Q: How does an antibody grip a largely helical surface where greasy side chains lie beside polar groups and a lysine-bearing loop? That is the problem posed by the C-terminal domain of maize glutathione S-transferase 1.

The target is: NLEEAAMVDVWIEVEANQYTAALNPILFQVLISPMLGGTTDQKVVDENLEKLKKVLEVYEARLTKCKYLAGDFLSLADLNHVSVTLCLFATPYASVLDAYPHVKAWWSGLMERPSVQKVAALMKPSA

The starting Fv, numbered sequentially along each chain, is: VH: EVQLVQSGAEVKKPGESLKISCKGSGYTFTKNYMGWVRQMPGKGLEWMGFIDPSDGDTNYAPSFQGQVTISADKSISTAYLQWSSLKASDTAMYYCARQIKFKGRASIVSWGQGTLVTVSS VL: DIQMTQSPSSLSASVGDRVTITCRASQSISFFLAWYQQKPGKAPKLLIYAAQYLLSGVPSRFSGSGSGTDFTLTISSLQPEDFATYYCQQFDSLPLTFGQGTKVEIK

Backbone model:
Amino acid sequence: NLEEAAMVDVWIEVEANQYTAALNPILFQVLISPMLGGTTDQKVVDENLEKLKKVLEVYEARLTKCKYLAGDFLSLADLNHVSVTLCLFATPYASVLDAYPHVKAWWSGLMERPSVQKVAALMKPSA
Amino acid sequence: EVQLVQSGAEVKKPGESLKISCKGSGYTFTKNYMGWVRQMPGKGLEWMGFIDPSDGDTNYAPSFQGQVTISADKSISTAYLQWSSLKASDTAMYYCARQIKFKGRASIVSWGQGTLVTVSS
Amino acid sequence: DIQMTQSPSSLSASVGDRVTITCRASQSISFFLAWYQQKPGKAPKLLIYAAQYLLSGVPSRFSGSGSGTDFTLTISSLQPEDFATYYCQQFDSLPLTFGQGTKVEIK
Repeated sequence: NLEEAAMVDVWIEVEANQYTAALNPILFQVLISPMLGGTTDQKVVDENLEKLKKVLEVYEARLTKCKYLAGDFLSLADLNHVSVTLCLFATPYASVLDAYPHVKAWWSGLMERPSVQKVAALMKPSA
Repeated sequence: EVQLVQSGAEVKKPGESLKISCKGSGYTFTKNYMGWVRQMPGKGLEWMGFIDPSDGDTNYAPSFQGQVTISADKSISTAYLQWSSLKASDTAMYYCARQIKFKGRASIVSWGQGTLVTVSS
Repeated sequence: DIQMTQSPSSLSASVGDRVTITCRASQSISFFLAWYQQKPGKAPKLLIYAAQYLLSGVPSRFSGSGSGTDFTLTISSLQPEDFATYYCQQFDSLPLTFGQGTKVEIK
């Protein structure tokens, strides 16, 4: 319905502009820069970890009220987190999720789904 | 330091076969894809496809599917581009390209020096 | 296939000029775009990874921006060694596709 579609659109934008925007600089510095002959800029990593924690606080609060980000139904808003979050688990910083139990439960629930497991099996991180 | 060293220039006639090579060093050869890029004289860059050297799996751009064969010998860290029957339109510079994976995509990050292939009667 | 359109195809500029090259994708590619520099008779080299990340050793006068469909490479103050052809390339989906190139020439 229209309300559900609007909420999905909101959380797709939150994923792109808040969650992934904080995570991508970390992934570049830790996973990609060394493969390109550079080094990890720890200041950039630390700054973006703090941004990510703020985003996760918002997610934690949302997920105490709803089973999934856009509501009590799975949607593209949740599934758009899969690839970037799998990359986070290839870094030493995945433990950031440990402080956010509803986020962890949400992620674990996503990873139990066969369609998500297919995506994970097709992804082979560099490094 | 990563190096991709290609075999030397080739002058061929239409209908002849050809296999050119690209040897990678300074990285673990099987951990990255090896791609090939064509540049026709005075033209831009065209991605032809890649191989995963760890298992030999390949992916070709549609316009090159069935036109060339990409292969690798991981025991000597070498990838190959091969034609069974060259055409004059195959005259071009051919680059090998190391591709690293990120978020299920693979980007070119290193290039070989190029192999010029000239096909003329 | 995702079409990549660069603008302009060529430009003439003087040392010290600010140069802007644009690249448009036929559909969203998020940030999965790379910029390459190619000098005559040489292999291309990667300048900018994932739209905005400069490689180690690339001068800070180069910058990249954009996401989705519209991307920009900027050279803030052109130097003699920057006269070359520049290509964008999407790596969001296969087949990988390049823009047609932008030749930057001395005025």

A: It has to cover nonpolar surface without stranding polar groups. All structures and binding outcomes here are computed, not measured.

At the start, VH Ile100, Phe102 and Val109 join VL Tyr49, Tyr53 and Leu55 over the target's Leu27, Phe28, Ile32, Met35 and Leu36. VH Arg98 hydrogen-bonds to the backbone of target Met35, and VH Lys103 to target Asn24. This design is the reference until a better one replaces it.

Q: Is the variant with VH I100T and F102D plus VL L55N worth pursuing for binding?

A: No, it is predicted to bind far worse. The original side chains cover target Leu27, Ile32, Met35 and Leu36. No reliable pose emerges, but polar replacements probably suit that greasy patch poorly.

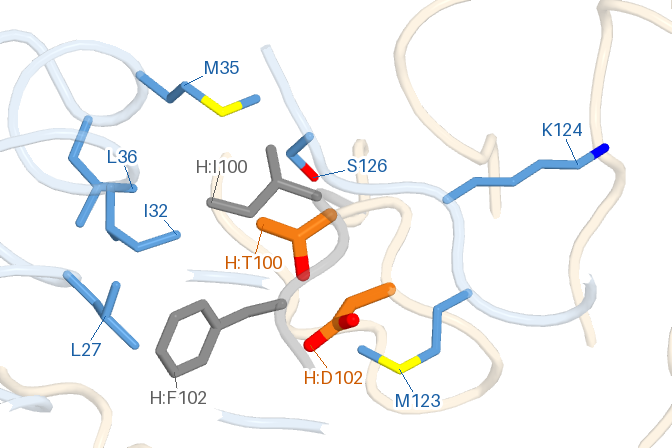
VH F102D and I100T by target Leu27, Ile32 and Met35, overlaid on the reference pose, with old side chains gray, new ones orange and target residues blue. The close-ups each come from a single predicted structure, whose polar contacts are dashed; a bond that most other predictions lack is treated as absent in the text.

Q: True or false: VH K101L and K103F with VL Y49G make the antibody a weaker binder.

A: True, predicted binding is far weaker. Phenylalanine cannot reproduce VH Lys103's hydrogen bond, and glycine cannot replace VL Tyr49's ring against target Phe28, Ile32 and Leu36. Either loss could matter, though the new arrangement is uncertain.

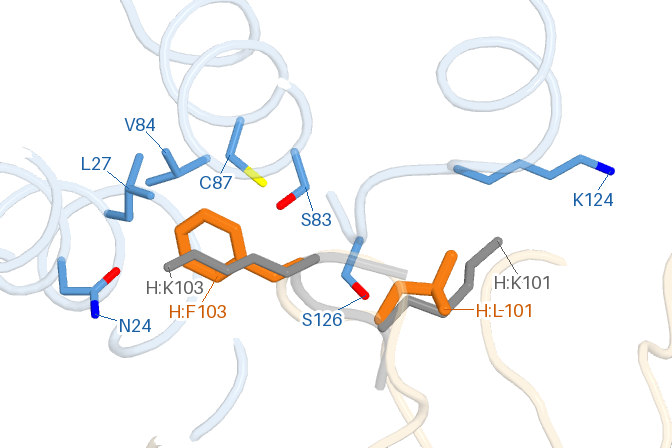
VH K103F and K101L on the reference pose, near target Asn24 and Lys124.

Q: Is the design with VH V109F and VL Y49V and Y53Q a weaker or stronger partner?

A: Much weaker, the prediction suggests, and without a dependable pose. Both VL rings resting on target Phe28 disappear, while the VH residue against target Leu36 grows. Lost coverage and crowding are both plausible.

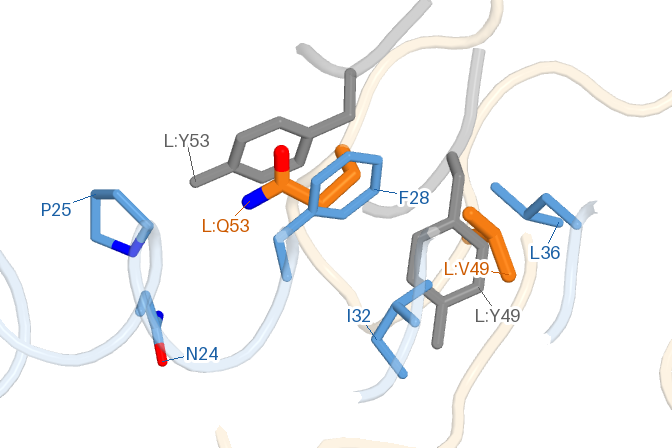
VL Y53Q and Y49V beside target Phe28, Ile32 and Leu36.

Q: If the antibody carries VH F102Y and VL F31R, does binding get stronger?

A: No, computed binding stays about the same, so the reference stands. VH Tyr102 keeps target Ile32 and trades Leu27 for Cys87, while VL Arg31 gives up contact with target Asn24. Together these shifts seem tolerable.

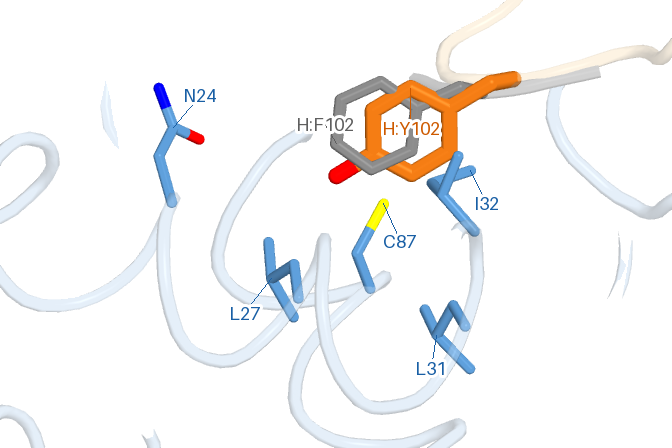
VH F102Y among target Leu27, Ile32 and Cys87.

Q: Is VH R98Y and F102W with VL Y49R worth pursuing?

A: No, it is expected to bind worse. It removes the arginine that bonds to target Met35's backbone and puts a charge where VL Tyr49 meets nonpolar residues. Without a trustworthy pose, the cause remains open.

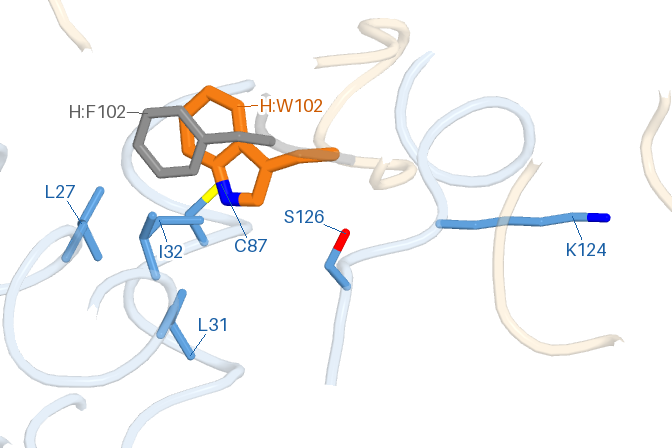
VH F102W on the reference pose, near target Leu27 and Ile32.

Q: True or false: VH K101A and F102I with VL S56R weaken binding.

A: True, by a large predicted margin. VH Phe102's ring leaves target Leu27 and Ile32, whereas the other two original residues only graze the target. The variant cannot be placed reliably, so contacts don't settle why.

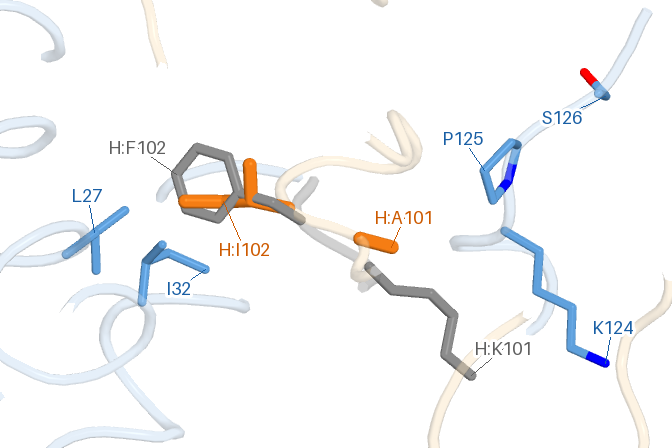
VH F102I and K101A near target Leu27, Ile32 and Lys124.

Q: Does VH F102W with VL F31W and Y49V make a weaker or stronger partner?

A: Apparently neither, although the modelled pose changes. VH Trp102 now meets target Pro34 and Met35, VL Trp31 reaches target Met35, Met123 and Pro125, and VL Val49 retains only target Leu36. New contacts may offset lost ones. The reference stays.

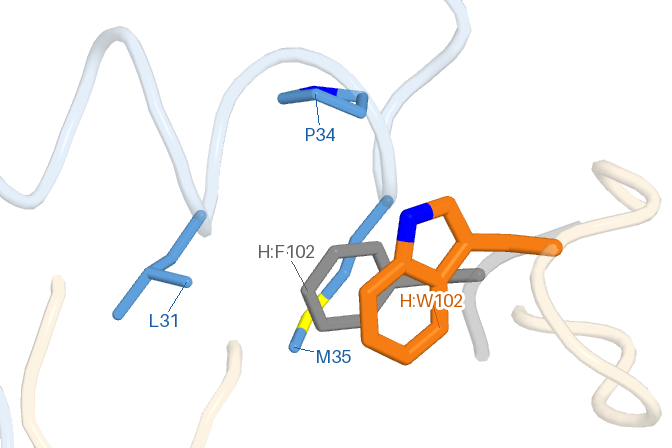
VH F102W near target Pro34 and Met35, with the earlier binder laid onto this design's pose.

Q: With VH N32D, K101E and K103Y, does binding get stronger?

A: Yes, it is predicted to strengthen, and this becomes the reference. VH Tyr103 preserves the hydrogen bond to target Asn24 and contact with Val84 and Cys87, while adding packing against Asn24, Leu27 and Ser83. A ring with a polar tip plausibly suits this mixed surface. VH Asp32 and Glu101 hardly touch the target, though their charge may help near its Lys124. No single substitution can take the credit.

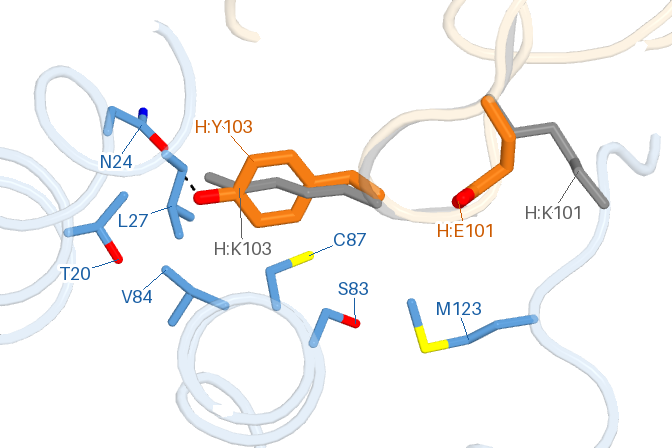
VH K103Y and K101E with target Asn24, Leu27, Ser83, Val84 and Cys87.

Q: Is adding VL Y53F and L55S worthwhile for binding?

A: Yes, modelled binding improves, and both carry forward. VL Phe53 spreads from target Phe28 onto Asn24 and Pro25, perhaps settling closer without its hydroxyl. VL Ser55 largely releases target Leu36, but VL Leu46 takes up that contact. VH Glu101 also gains a hydrogen bond to target Lys124's backbone.

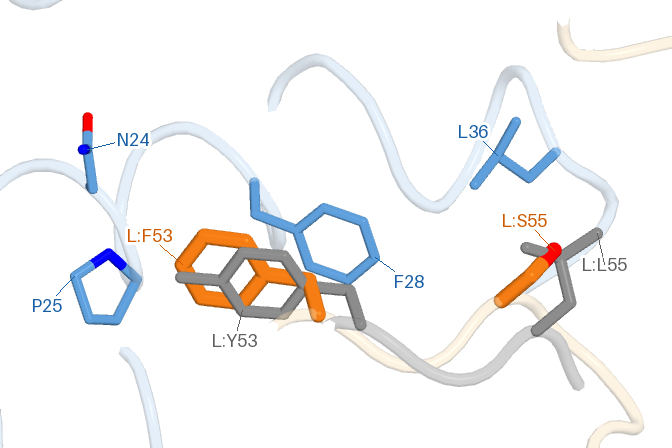
VL Y53F and L55S by target Asn24, Pro25, Phe28 and Leu36.

Q: True or false: VH D32N, E101K and F102Y make a weaker binder.

A: True, it is predicted to be far weaker. VH Glu101's hydrogen bond to target Lys124 goes, as does VH Asp52's salt bridge to that lysine. VH Tyr102 loses target Leu27, but an earlier design tolerates that, making the added positive charge near the target lysine the likelier cause.

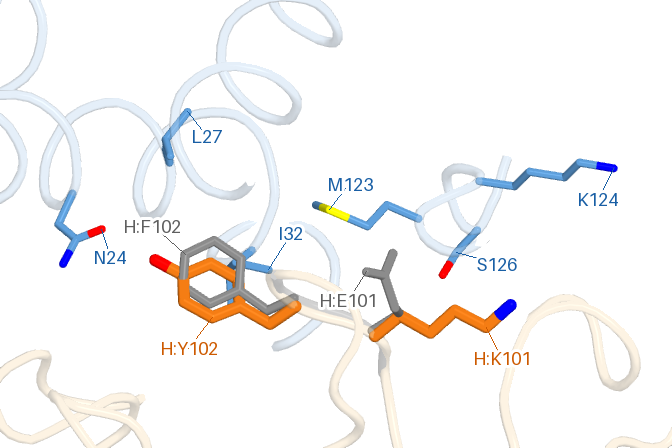
VH F102Y and E101K near target Leu27, Ile32 and Lys124.

Q: Is the design with VH F102Y and A106V plus VL L54P a weaker or stronger partner?

A: Stronger, it appears from the prediction, and it becomes the reference. The contacts don't explain why. VH Tyr102 holds target Leu27 and Ile32 as phenylalanine does, VH Val106 makes no lasting contact, and VL Pro54 only brushes target Phe28. VH Glu101 even loses its hydrogen bond, and VH Tyr103 its packing against target Asn24. An effect on loop shape is possible.

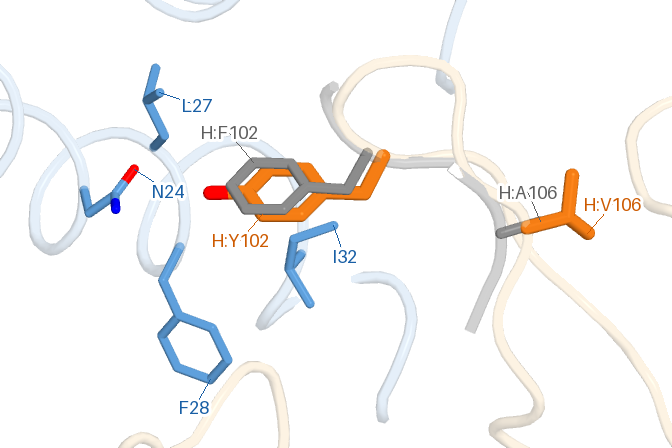
VH F102Y and A106V with target Leu27, Phe28 and Ile32.

Q: If it carries VH Y103V and VL F31Q, does binding strengthen?

A: No, it is expected to weaken instead. VH Val103 keeps target Ser83 and Val84 but loses Leu27, Cys87 and the Asn24 hydrogen bond. VL Gln31 only skims target Thr20 and Asn24. New hydrogen bonds from VH Glu101 and Tyr102 apparently cannot make up for two missing rings.

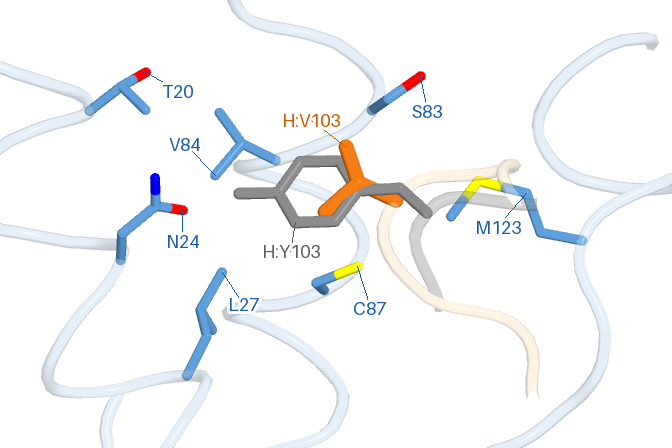
VH Y103V among target Asn24, Leu27, Ser83, Val84 and Cys87.

Q: Is VH T30E and V109L with VL F31G worth pursuing?

A: No, computed binding is far worse. VH Leu109 adds target Met35 to its Leu36 contact, but VH Glu30 makes no stable contact and VL Gly31 abandons target Asn24. Since an earlier design tolerates losing that last contact, it is an incomplete explanation. Glycine's flexibility might contribute.

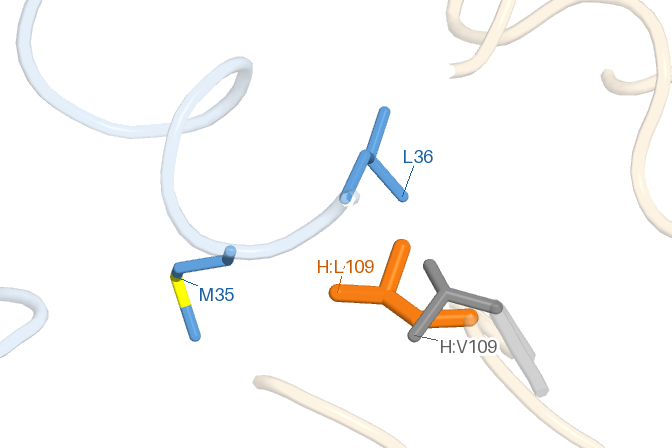
VH V109L beside target Met35 and Leu36.

Q: True or false: VH I100H and V109Y with VL S56D weaken binding.

A: True, predicted binding drops sharply, with no credible pose. VH Ile100 and Val109 lie against target Ile32, Met35 and Leu36, where bulkier, more polar rings may fit badly. The new VL aspartate could also bring charge near that patch.

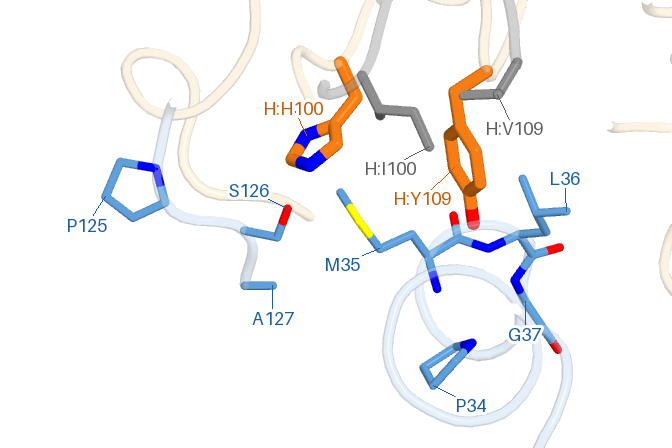
VH I100H and V109Y on the reference pose, near target Met35 and Leu36.

Q: Does VH Y102L with VL S56I give a weaker or stronger partner?

A: Neither, by the prediction, so the reference stays. VH Leu102 keeps target Ile32 but loses Leu27, and VH Tyr103 loses target Ser83. Meanwhile VL Ile56 settles against target Leu36 and Gly38, and VL Phe31 gains target Thr20 and Val84. These changes may cancel.

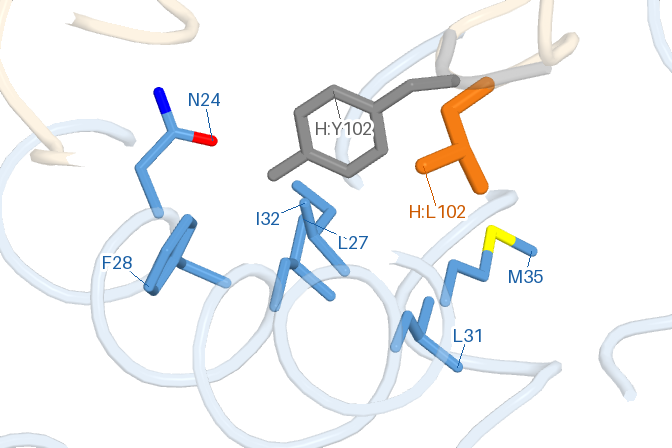
VH Y102L near target Leu27 and Ile32.

Q: Which design is best overall?

A: The one carrying VH N32D, K101E, F102Y, K103Y and A106V with VL Y53F, L54P and L55S. It is predicted to bind far better than the start, with a confidently modelled interface.

Its sequence is: VH: EVQLVQSGAEVKKPGESLKISCKGSGYTFTKDYMGWVRQMPGKGLEWMGFIDPSDGDTNYAPSFQGQVTISADKSISTAYLQWSSLKASDTAMYYCARQIEYYGRVSIVSWGQGTLVTVSS VL: DIQMTQSPSSLSASVGDRVTITCRASQSISFFLAWYQQKPGKAPKLLIYAAQFPSSGVPSRFSGSGSGTDFTLTISSLQPEDFATYYCQQFDSLPLTFGQGTKVEIK

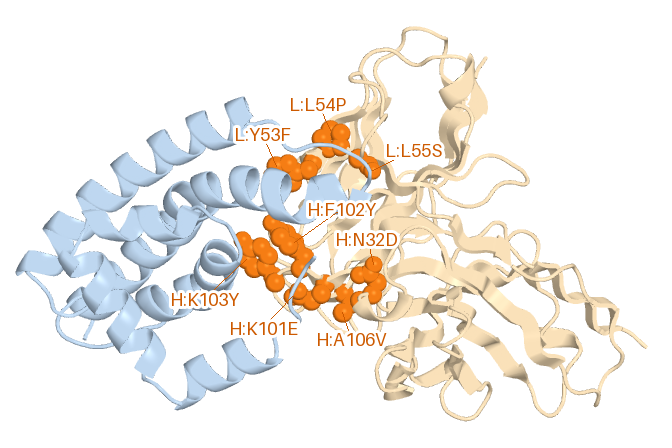
The final complex, with the target pale blue, the binder pale orange and substituted side chains as orange spheres.

Q: What does this target want from a binder?

A: The predictions favor compact nonpolar residues, VH Ile100 and Val109, over target Ile32, Met35 and Leu36, with VH Arg98 bonding to the backbone there. They favor rings at VL 49 and 53 against target Phe28, and tyrosine at VH 103 to combine packing with a hydrogen bond to target Asn24, which VL Phe31 also touches. VH 102 accepts phenylalanine or tyrosine, and leucine in one combination. Near target Lys124, they prefer designs with glutamate over lysine at VH 101.

They disfavor polar or charged replacements over the greasy patch, stripping away several rings, and combinations that enlarge VH Val109. Because every design changes several residues, each preference for an individual position remains an inference.